Engineer: How does an antibody grip a surface where arginines and lysines sit among greasy side chains and exposed backbone? That is the problem posed by this site on a bacterial alanine--glyoxylate transaminase.

Target sequence: MDQNGEHLFTGLRELRERHRLIGDVRGSGLMIGCELVTDIGTRQPATQQTAQLIQLCRERGVLIGKGGVDGSVLRIKPPYCITRDDADQILQAIDESLTGLEAVV

Starting antibody Fv: VH: EVQLVESGGGLIQPGGSLRLSCSASEFTFSSYDMTWVRQAPGKGLEWVSIIVPGGLAEYADSVKGRFSISRDDSRNTLYLQMNSLRAEDTAVYYCAREPAQIDDDNWISYLDIWGQGTMVTVSS VL: QSALTQPPSASGSPGQSVTISCTGTRSDAGDFDDISWYQQHPGKAPKLIISEYTKRASGVPARFSGSKSGNRASLTVSGLQTEDEADYYCSSTFFGSAGRVFGTGTKVTVL

Structure prediction before any mutation:
């Protein structure tokens, strides 16, 4: 159970290497925060892109909430019964949704 | 009526141990995160620990390694095992229910039901 | 380390308005989530009055209102009454944690 939550957290940190919108990933087995930014240097909050990402993830069957002062942080509370396949589904939804956002202009 | 009742507080010497209980009634206890918050005399509120259904927990740095939160969903009871107690642990300890939800895409949580507290005094 | 700072006190006469600020200190951008507000009378447990910055809890009078501007949340008590004399705390969770922080607390005095 903690292993599958750790797999999700590690996978999100790996996505950061492929997606410039991901500015920071922090978390524990109870709650993961993934901050989106439009510019890494200034850390401009990606408020609109966060809302779009949540919608795209929902279309892929994954429900994610947002947080942060500017609404630019994905808040992911892994179910305590999360399986490896559940974690991979979440990671795939986020990866594909970010790829889709980046392909538009 | 939805209710939380703490018990188990008392006077204990430094280095001692104490176990607090929190009895819940009139709601589906197994569906909620549960939280301990403490308040030293004359001071503000300090978060102590949270436990989710299934038993995963997180602790404030000030108590990590000394306190252990647990729950018995069949008895609707939350526990806090406090070991290696220090003078700075002196406080009223409250249990609270912490609903969490996604509302209009926002992750929100808050402490909607509180017990009346149980006093723990750590003094030689 | 993230903190929520409130003024230590605020006061007003009956019928006036009092506004309490709750300001987040950032360790990183976007450290805290939504703000909830709690009222505590002497010797009593805290009681939820506002969640999600602005939403009144069930049974809370309309004279209590919350607002948000940037990293600052505010609680306003309009039409101040003697029973509003209490301590008030804001609270939020941290980015990447299930942990919770409480504001430093504000004692409201009705003159």
């Amino acid at each position: 159970m903690d292993q599958n939550g750790e797999h999700l957290f590690t996978g999100l940190r790996e996505l950061r290497e492929r997606h410039r919108l991901i500015g920071d990933v922090r978390g524990s087995g109870l709650m993961i925060g993934c901050e989106l930014v439009t510019d890494i240097g200034t850390r401009q909050p990606a408020t609109q892109q966060t809302a779009q990402l949540i919608q795209l993830c929902r279309e892929r069957g994954v429900l994610i909430g947002k947080g942060g002062v500017d609404g630019s942080v994905l808040r992911i509370k892994p179910p305590y019964c999360i399986t490896r396949d559940d974690a991979d589904q979440i990671l795939q939804a986020i990866d594909e949704s970010l790829t889709g956002l980046e392909a538009v202009v | 009526e939805v209710q939380l009742v703490e018990s188990g507080g008392g006077l204990i010497q430094p280095g001692g141990s104490l176990r607090l209980s929190c009895s819940a009634s009139e709601f589906t206890f197994s569906s909620y995160d549960m939280t301990w918050v403490r308040q030293a005399p004359g001071k503000g509120l300090e978060w102590v620990s949270i436990i989710v259904p299934g038993g995963l927990a997180e602790y404030a740095d000030s108590v990590k390694g000394r306190f252990s939160i647990s729950r018995d969903d069949s008895r609707n009871t939350l526990y806090l095992q406090m070991n290696s107690l220090r003078a700075e642990d002196t406080a009223v300890y409250y249990c609270a229910r912490e609903p969490a939800q996604i509302d209009d895409d926002n992750w929100i949580s808050y402490l909607d039901i509180w017990g009346q507290g149980t006093m723990v005094t750590v003094s030689s | 380390q993230s903190a929520l700072t409130q003024p230590p006190s605020a006061s007003g006469s009956p019928g006036q308005s009092v506004t309490i600020s709750c300001t987040g200190t950032r360790s990183d951008a976007g450290d805290f989530d939504d703000i909830s507000w709690y009222q505590q009378h002497p010797g009593k447990a805290p009681k939820l009055i506002i969640s999600e910055y602005t939403k009144r809890a069930s049974g809370v009078p309309a004279r209590f209102s919350g607002s948000k501007s940037g990293n600052r949340a505010s609680l306003t008590v309009s039409g101040l009454q003697t029973e509003d004399e209490a301590d008030y705390y804001c609270s939020s969770t941290f980015f990447g944690s299930a942990g919770r922080v409480f504001g430093t607390g504000t004692k409201v005095t009705v003159l």

Analyst: It has to match charge and shape together. All structures and binding verdicts here are predictions from modelled interfaces, with nothing measured. Numbering is sequential along each chain. Antibody residues are marked heavy or light, and the others belong to the target.

Engineer: The opening round has heavy A to G at position 57, light D to E at position 28 and light F to I at position 32. Heavy A57 grazes L30, light D28 has no steady partner, and light F32 rests on V69. Do they undermine the starting design?

Analyst: No, predicted binding keeps pace. Light E28 pairs with R26 but nears the acidic D24, while light I32 only brushes V69. Gains and losses may cancel.

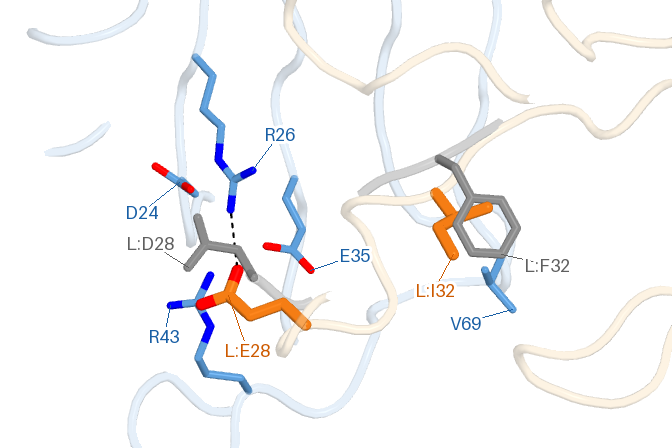
Light F to I at position 32 and D to E at position 28 near D24, R26 and V69, with old side chains gray, new ones orange and target residues blue. Here and below, any dashes link polar atoms that lie close in one sampled model; only those that persist from model to model count as bonds in the text.

Engineer: Take heavy V to A at position 52, light D to N at position 33 and light G to R at position 96. The valine contacts L30, the aspartate binds R75 and G68, and the glycine skims the R26 strand. Does binding improve?

Analyst: No, the prediction is roughly neutral. Light N33 gives up the R75 salt bridge, but heavy A52 meets Y80 and light R96 lies against R26, perhaps compensating.

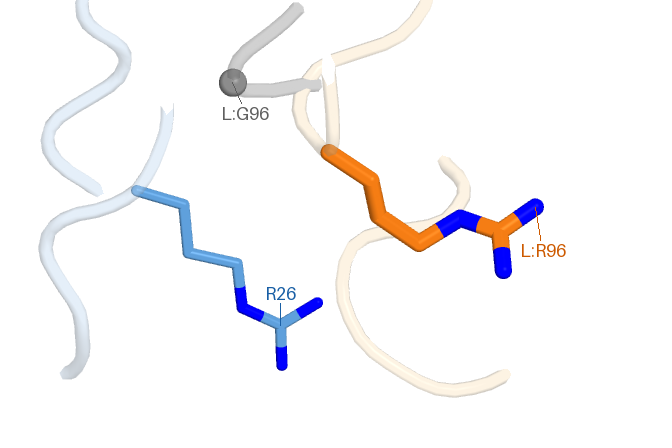
Light G to R at position 96 beside R26.

Engineer: Heavy L56 leans on L30. Could L to E at position 56 tighten the hold?

Analyst: Yes, a tighter hold is predicted, and this becomes the baseline. Heavy E56 keeps L30 and adds M1, despite the like charge of D2 nearby. Its methylenes probably preserve the packing while its tip suits a more polar edge.

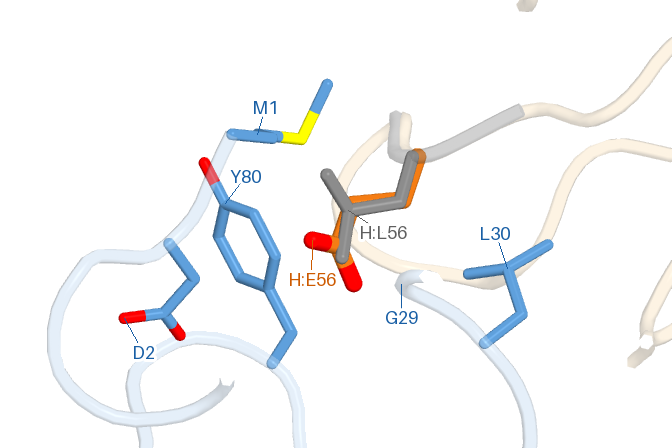
Heavy L to E at position 56 near M1, D2 and L30.

Engineer: Heavy A100 has no steady contact. Does A to D at position 100 undermine the baseline?

Analyst: Yes, predicted binding falls. Heavy D100 forms a salt bridge with K77, but light T93 loses its hydrogen bond to R75 and light D33 its packing against G67. The new pair may not repay those losses in this setting.

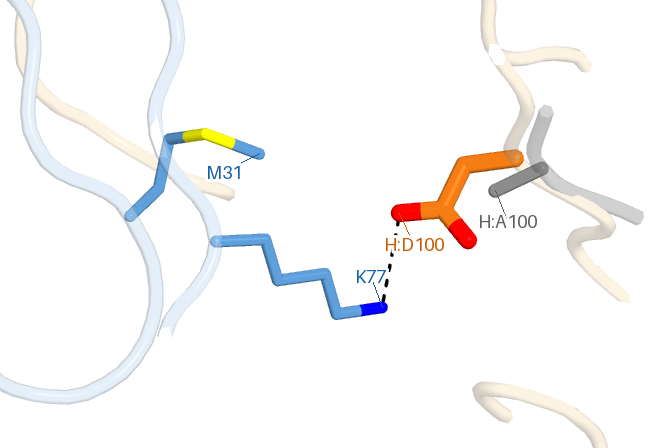
Heavy A to D at position 100 near M31 and K77.

Engineer: Heavy E58 hydrogen-bonds to S28. Does E to M at position 58 improve binding?

Analyst: No, it is predicted to be far worse, with no reliable placement of the antibody. Methionine cannot replace the carboxylate's hydrogen bonding, which likely matters here.

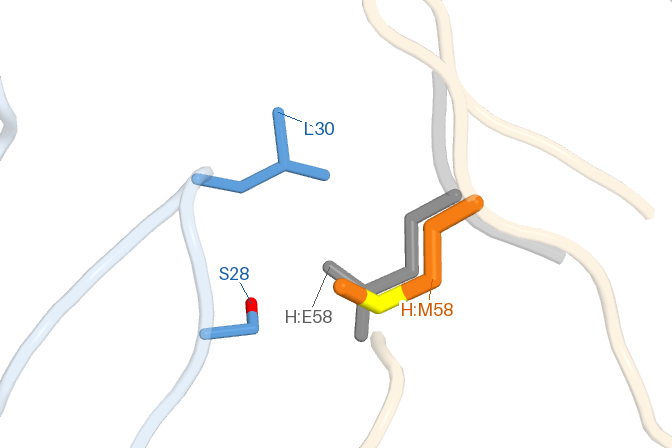
Heavy E to M at position 58 near S28 and L30.

Engineer: Consider heavy D to A at position 33, light F to L at position 94 and light S to T at position 97. The aspartate pairs with K77, the phenylalanine's backbone binds R75, and the serine grazes S28, M31 and R75. Could the hold tighten?

Analyst: No, the modelled hold is much looser. Heavy A33 loses K77, and light L94 and T97 only brush R75. The missing salt bridge is a plausible cause, though it isn't isolated.

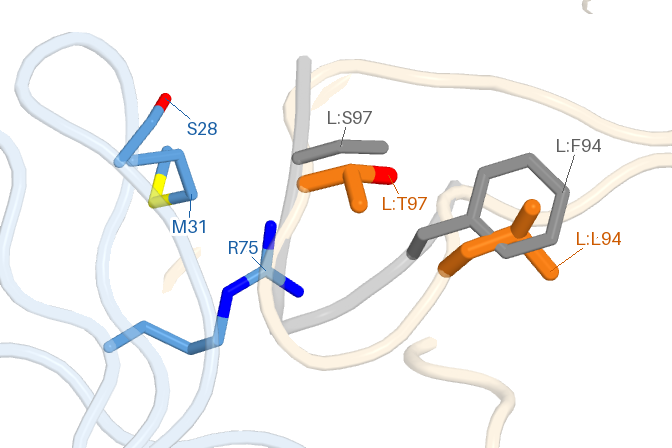
Light S to T at position 97 and F to L at position 94 near S28, M31 and R75.

Engineer: Does light S to W at position 97, replacing that same grazing serine, undermine the baseline?

Analyst: Yes, the prediction worsens. Light W97 makes a backbone hydrogen bond to R75, with no steady packing for its ring. Light D31 comes near the acidic D70, so repulsion may contribute.

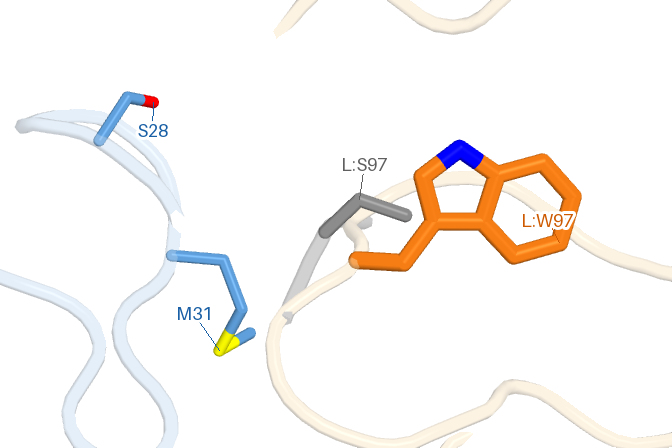
Light S to W at position 97 near S28 and M31.

Engineer: Now heavy I to P at position 50, heavy D to N at position 105 and light G to E at position 96. The isoleucine skims L30, the aspartate engages I54, R58 and K66, and the glycine bonds to S28 backbone to backbone. Does binding improve?

Analyst: No, it is predicted to be far worse, and no dependable complex emerges. Losing the charge facing R58, distorting a strand with proline or crowding the glycine's site could each be responsible.

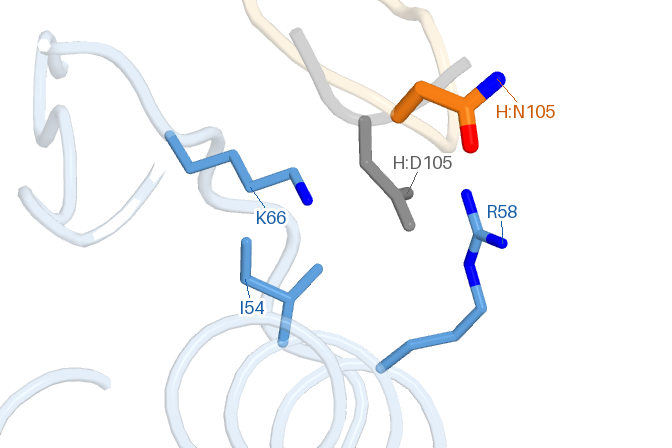
Heavy D to N at position 105 near I54, R58 and K66.

Engineer: What about heavy V to F at position 52, light D to G at position 33 and light F to I at position 94? The valine meets L30, the aspartate G67, G68 and R75, and the phenylalanine's backbone R75. Could they grip harder?

Analyst: No, the expected grip is much weaker and the binding geometry uncertain. Alanine at heavy 52 and asparagine at light 33 are tolerated in an earlier combination, so added bulk or a missing side chain may be the trouble.

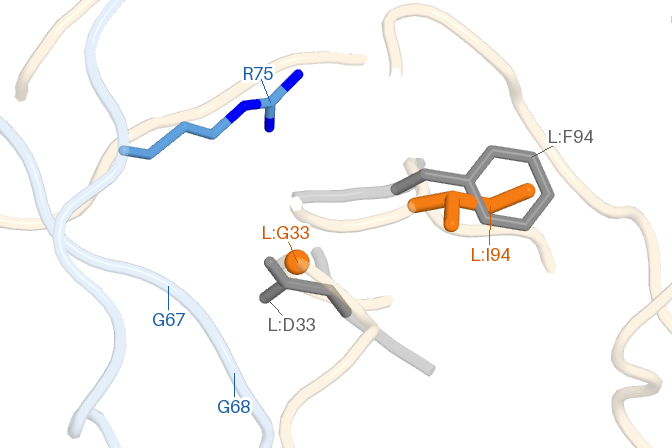
Light D to G at position 33 and F to I at position 94 near G67, G68 and R75.

Engineer: Take heavy I to L at position 102, light T to I at position 93 and light G to T at position 96. The isoleucine covers L63, I64 and G65, the threonine hydrogen-bonds to R75, and the glycine to S28. Do they undermine the baseline?

Analyst: Yes, severely, in a prediction that leaves the docking unresolved. Light I93 lacks a hydroxyl for R75, but the other substitutions may share the blame.

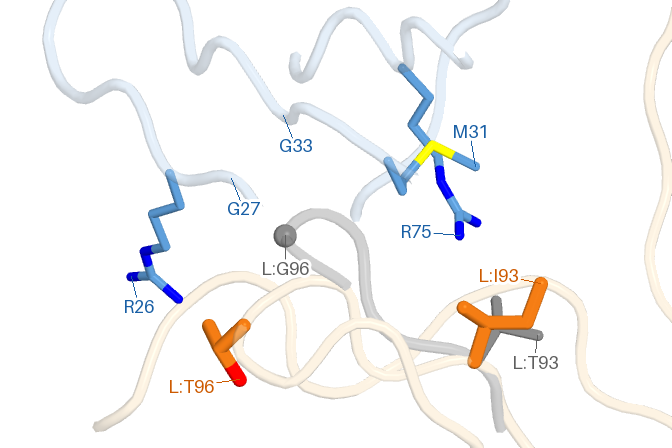
Light G to T at position 96 and T to I at position 93 near R26, G27 and R75, overlaid on the earlier pose.

Engineer: Here are heavy G to H at position 54, heavy I to G at position 102 and light G to D at position 96. The heavy glycine brushes Y80, the isoleucine covers L63 to G65, and the light glycine binds S28. Does binding improve?

Analyst: No, computed binding is far worse. Heavy H54 reaches Y80 and C81, and light D96 pairs with R26. But heavy G102 loses its contacts, and heavy 105 to 107 lose their hydrogen bonds to K66. The isoleucine may brace that loop.

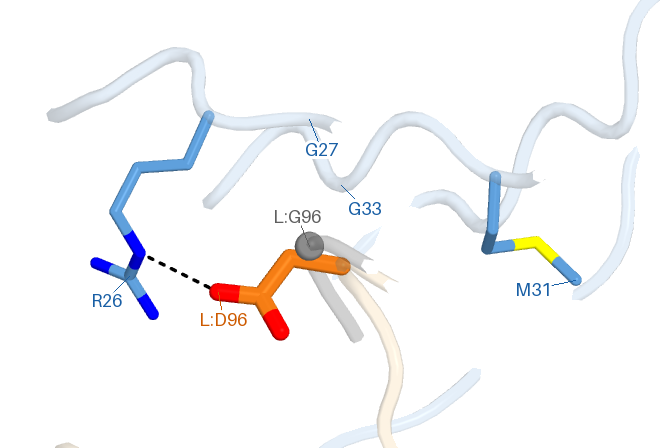
Light G to D at position 96 near R26, G27, M31 and G33.

Engineer: Consider heavy D to L at position 105, light S to L at position 27 and light G to D at position 30. The aspartate engages I54, R58 and K66, the serine has no steady partner, and the glycine skims R26. Could the hold tighten?

Analyst: No, it is predicted to loosen, and the pose shifts. Heavy L105 moves against I64, I76, P79 and I90, while heavy I102 loses its patch. Light D30 reaches R26, G68, V69 and V73, and light L27 stays unengaged. The new packing apparently cannot replace the original anchors.

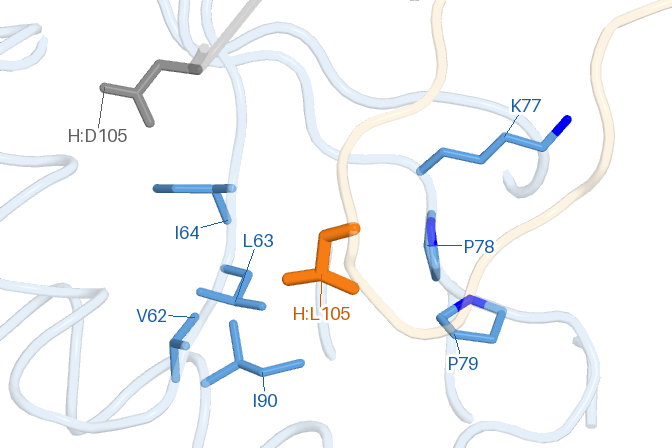
Heavy D to L at position 105 near L63, I64, K77, P79 and I90.

Engineer: Next come heavy V to I at position 52, heavy G to W at position 54 and light F to D at position 95. The valine meets L30, the glycine grazes Y80, and the phenylalanine lies against R26 and V73 with a backbone bond to G33. Do they undermine the baseline?

Analyst: Yes, predicted binding drops sharply, without a trustworthy arrangement. Removing the ring probably costs packing, although the added heavy chain bulk could also interfere.

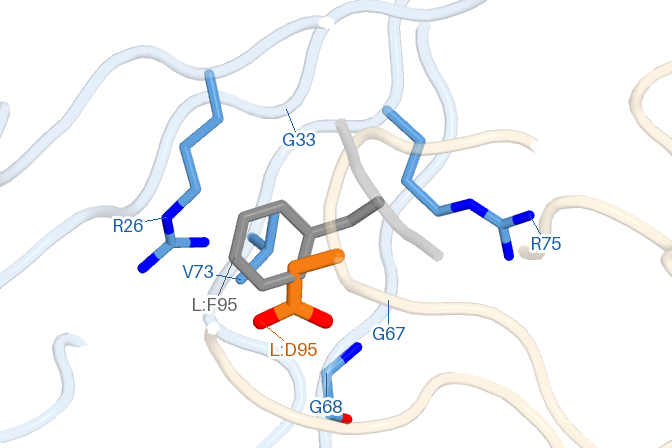
Light F to D at position 95 near R26, G33, V73 and R75.

Engineer: The backbone of light A29 binds R26. Does A to L at position 29 improve binding?

Analyst: No, the prediction is worse. Light L29 presses against E35 and R43, and light F32 loses V69. Leucine may be too bulky between those charges, displacing the loop.

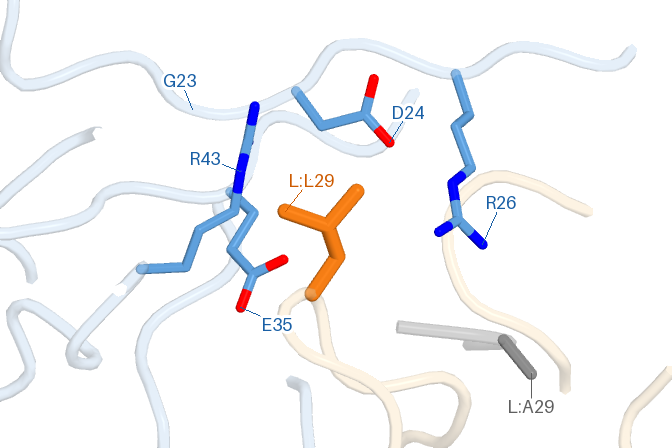
Light A to L at position 29 near R26, E35 and R43.

Engineer: Take heavy W to Y at position 107, light A to P at position 29 and light F to W at position 95. The tryptophan contacts M31, G65, K66, R75 and K77, the alanine R26, and the phenylalanine R26, G33 and V73. Could they tighten the hold?

Analyst: Yes, the modelled hold is tighter, and all three enter the baseline. Heavy Y107 keeps the same partners, light P29 makes only glancing contacts, and light W95 adds D24, E35 and R75. The broader ring is a likely contributor, though its share isn't isolated.

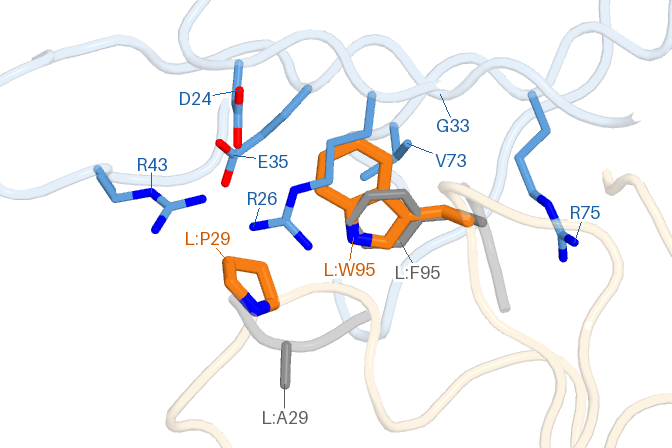
Light F to W at position 95 and A to P at position 29 near D24, R26, E35, V73 and R75.

Engineer: Heavy S31 has no steady contact. Does S to D at position 31 undermine the baseline?

Analyst: No, predicted binding keeps pace, so the baseline stands. Heavy D31 finds no partner either, which probably explains it.

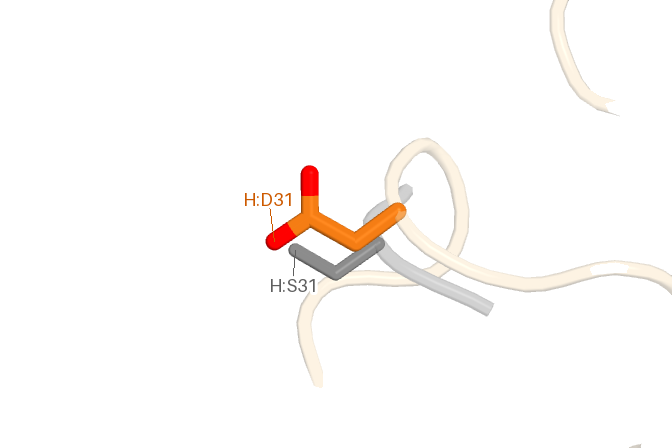
Heavy S to D at position 31, with no target residue close enough to draw.

Engineer: What of heavy Y to W at position 107, light F to P at position 94 and light W to F at position 95? The tyrosine touches M31, G65, K66, R75 and K77, the phenylalanine's backbone binds R75, and the tryptophan spans R26, V73, R75 and their neighbors. Does binding improve?

Analyst: No, it is predicted to worsen. Heavy W107 loses G65, light F95 gains C34 but loses R75, and light P94 merely brushes R75. This suggests the baseline's rings fit better, though the proline clouds the comparison.

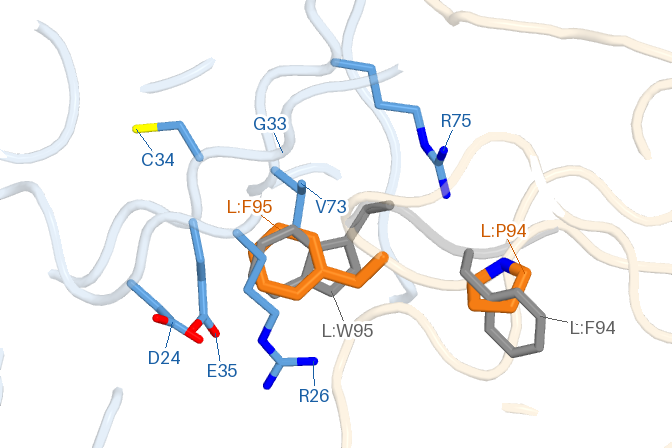
Light W to F at position 95 and F to P at position 94 near R26, V73 and R75.

Engineer: Now heavy S to D at position 31, heavy A to D at position 100 and light F to P at position 94. The serine is unengaged, the alanine grazes K77, and the phenylalanine's backbone binds R75. Could the hold tighten?

Analyst: Yes, a tighter hold is predicted, and all three are kept. Heavy D100 pairs with K77, while heavy D31 stays free. Light P94 retains the R75 bond and light T93 adds a backbone bond there, although light W95 loses its bond to G33. Heavy D100 hurts on an earlier baseline, so its value may depend on R75 staying well held.

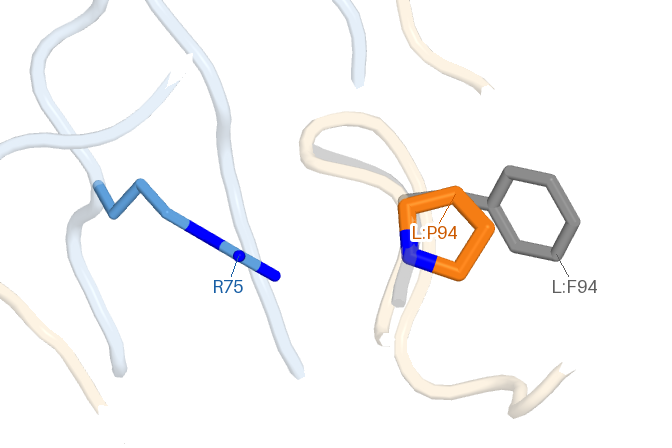
Light F to P at position 94 beside R75.

Engineer: Which design comes out best overall?

Analyst: This last one, with a confidently modelled interface and far better predicted binding than the start.

Final sequence: VH: EVQLVESGGGLIQPGGSLRLSCSASEFTFSDYDMTWVRQAPGKGLEWVSIIVPGGEAEYADSVKGRFSISRDDSRNTLYLQMNSLRAEDTAVYYCAREPDQIDDDNYISYLDIWGQGTMVTVSS VL: QSALTQPPSASGSPGQSVTISCTGTRSDPGDFDDISWYQQHPGKAPKLIISEYTKRASGVPARFSGSKSGNRASLTVSGLQTEDEADYYCSSTPWGSAGRVFGTGTKVTVL

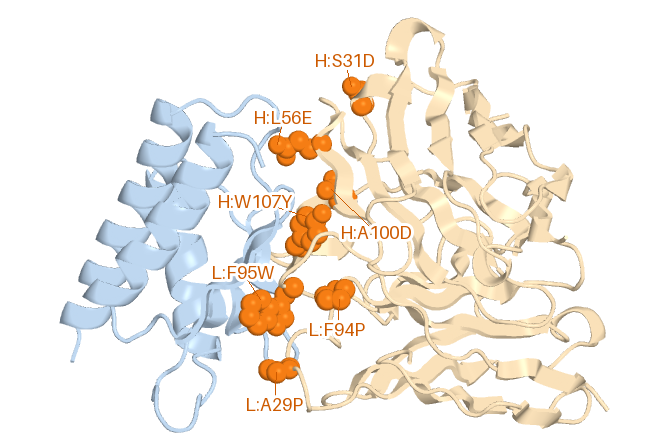
The final complex, with the target pale blue, the binder pale orange and side chains that differ from the start as orange spheres.

Engineer: So what does this target want?

Analyst: The predictions favor acids facing its basic residues: heavy D33 and D100 at K77, heavy D105 at R58, light D33 at R75 and light D28 at R26. R75 also takes hydrogen bonds from light T93 and the light P94 backbone, and K66 from heavy 105 to 107.

For packing, they favor heavy I102 across L63 to G65, heavy Y107 by M31, and light W95 over R26 and V73. Near L30, they prefer glutamates at heavy 56 and 58, with a modest side chain at heavy 52.

They argue against bulk at light 29 or 97, methionine at heavy 58, and combinations that strip heavy D33, I102, D105 or the light 95 ring. A new salt bridge appears to pay only when the surrounding contacts survive.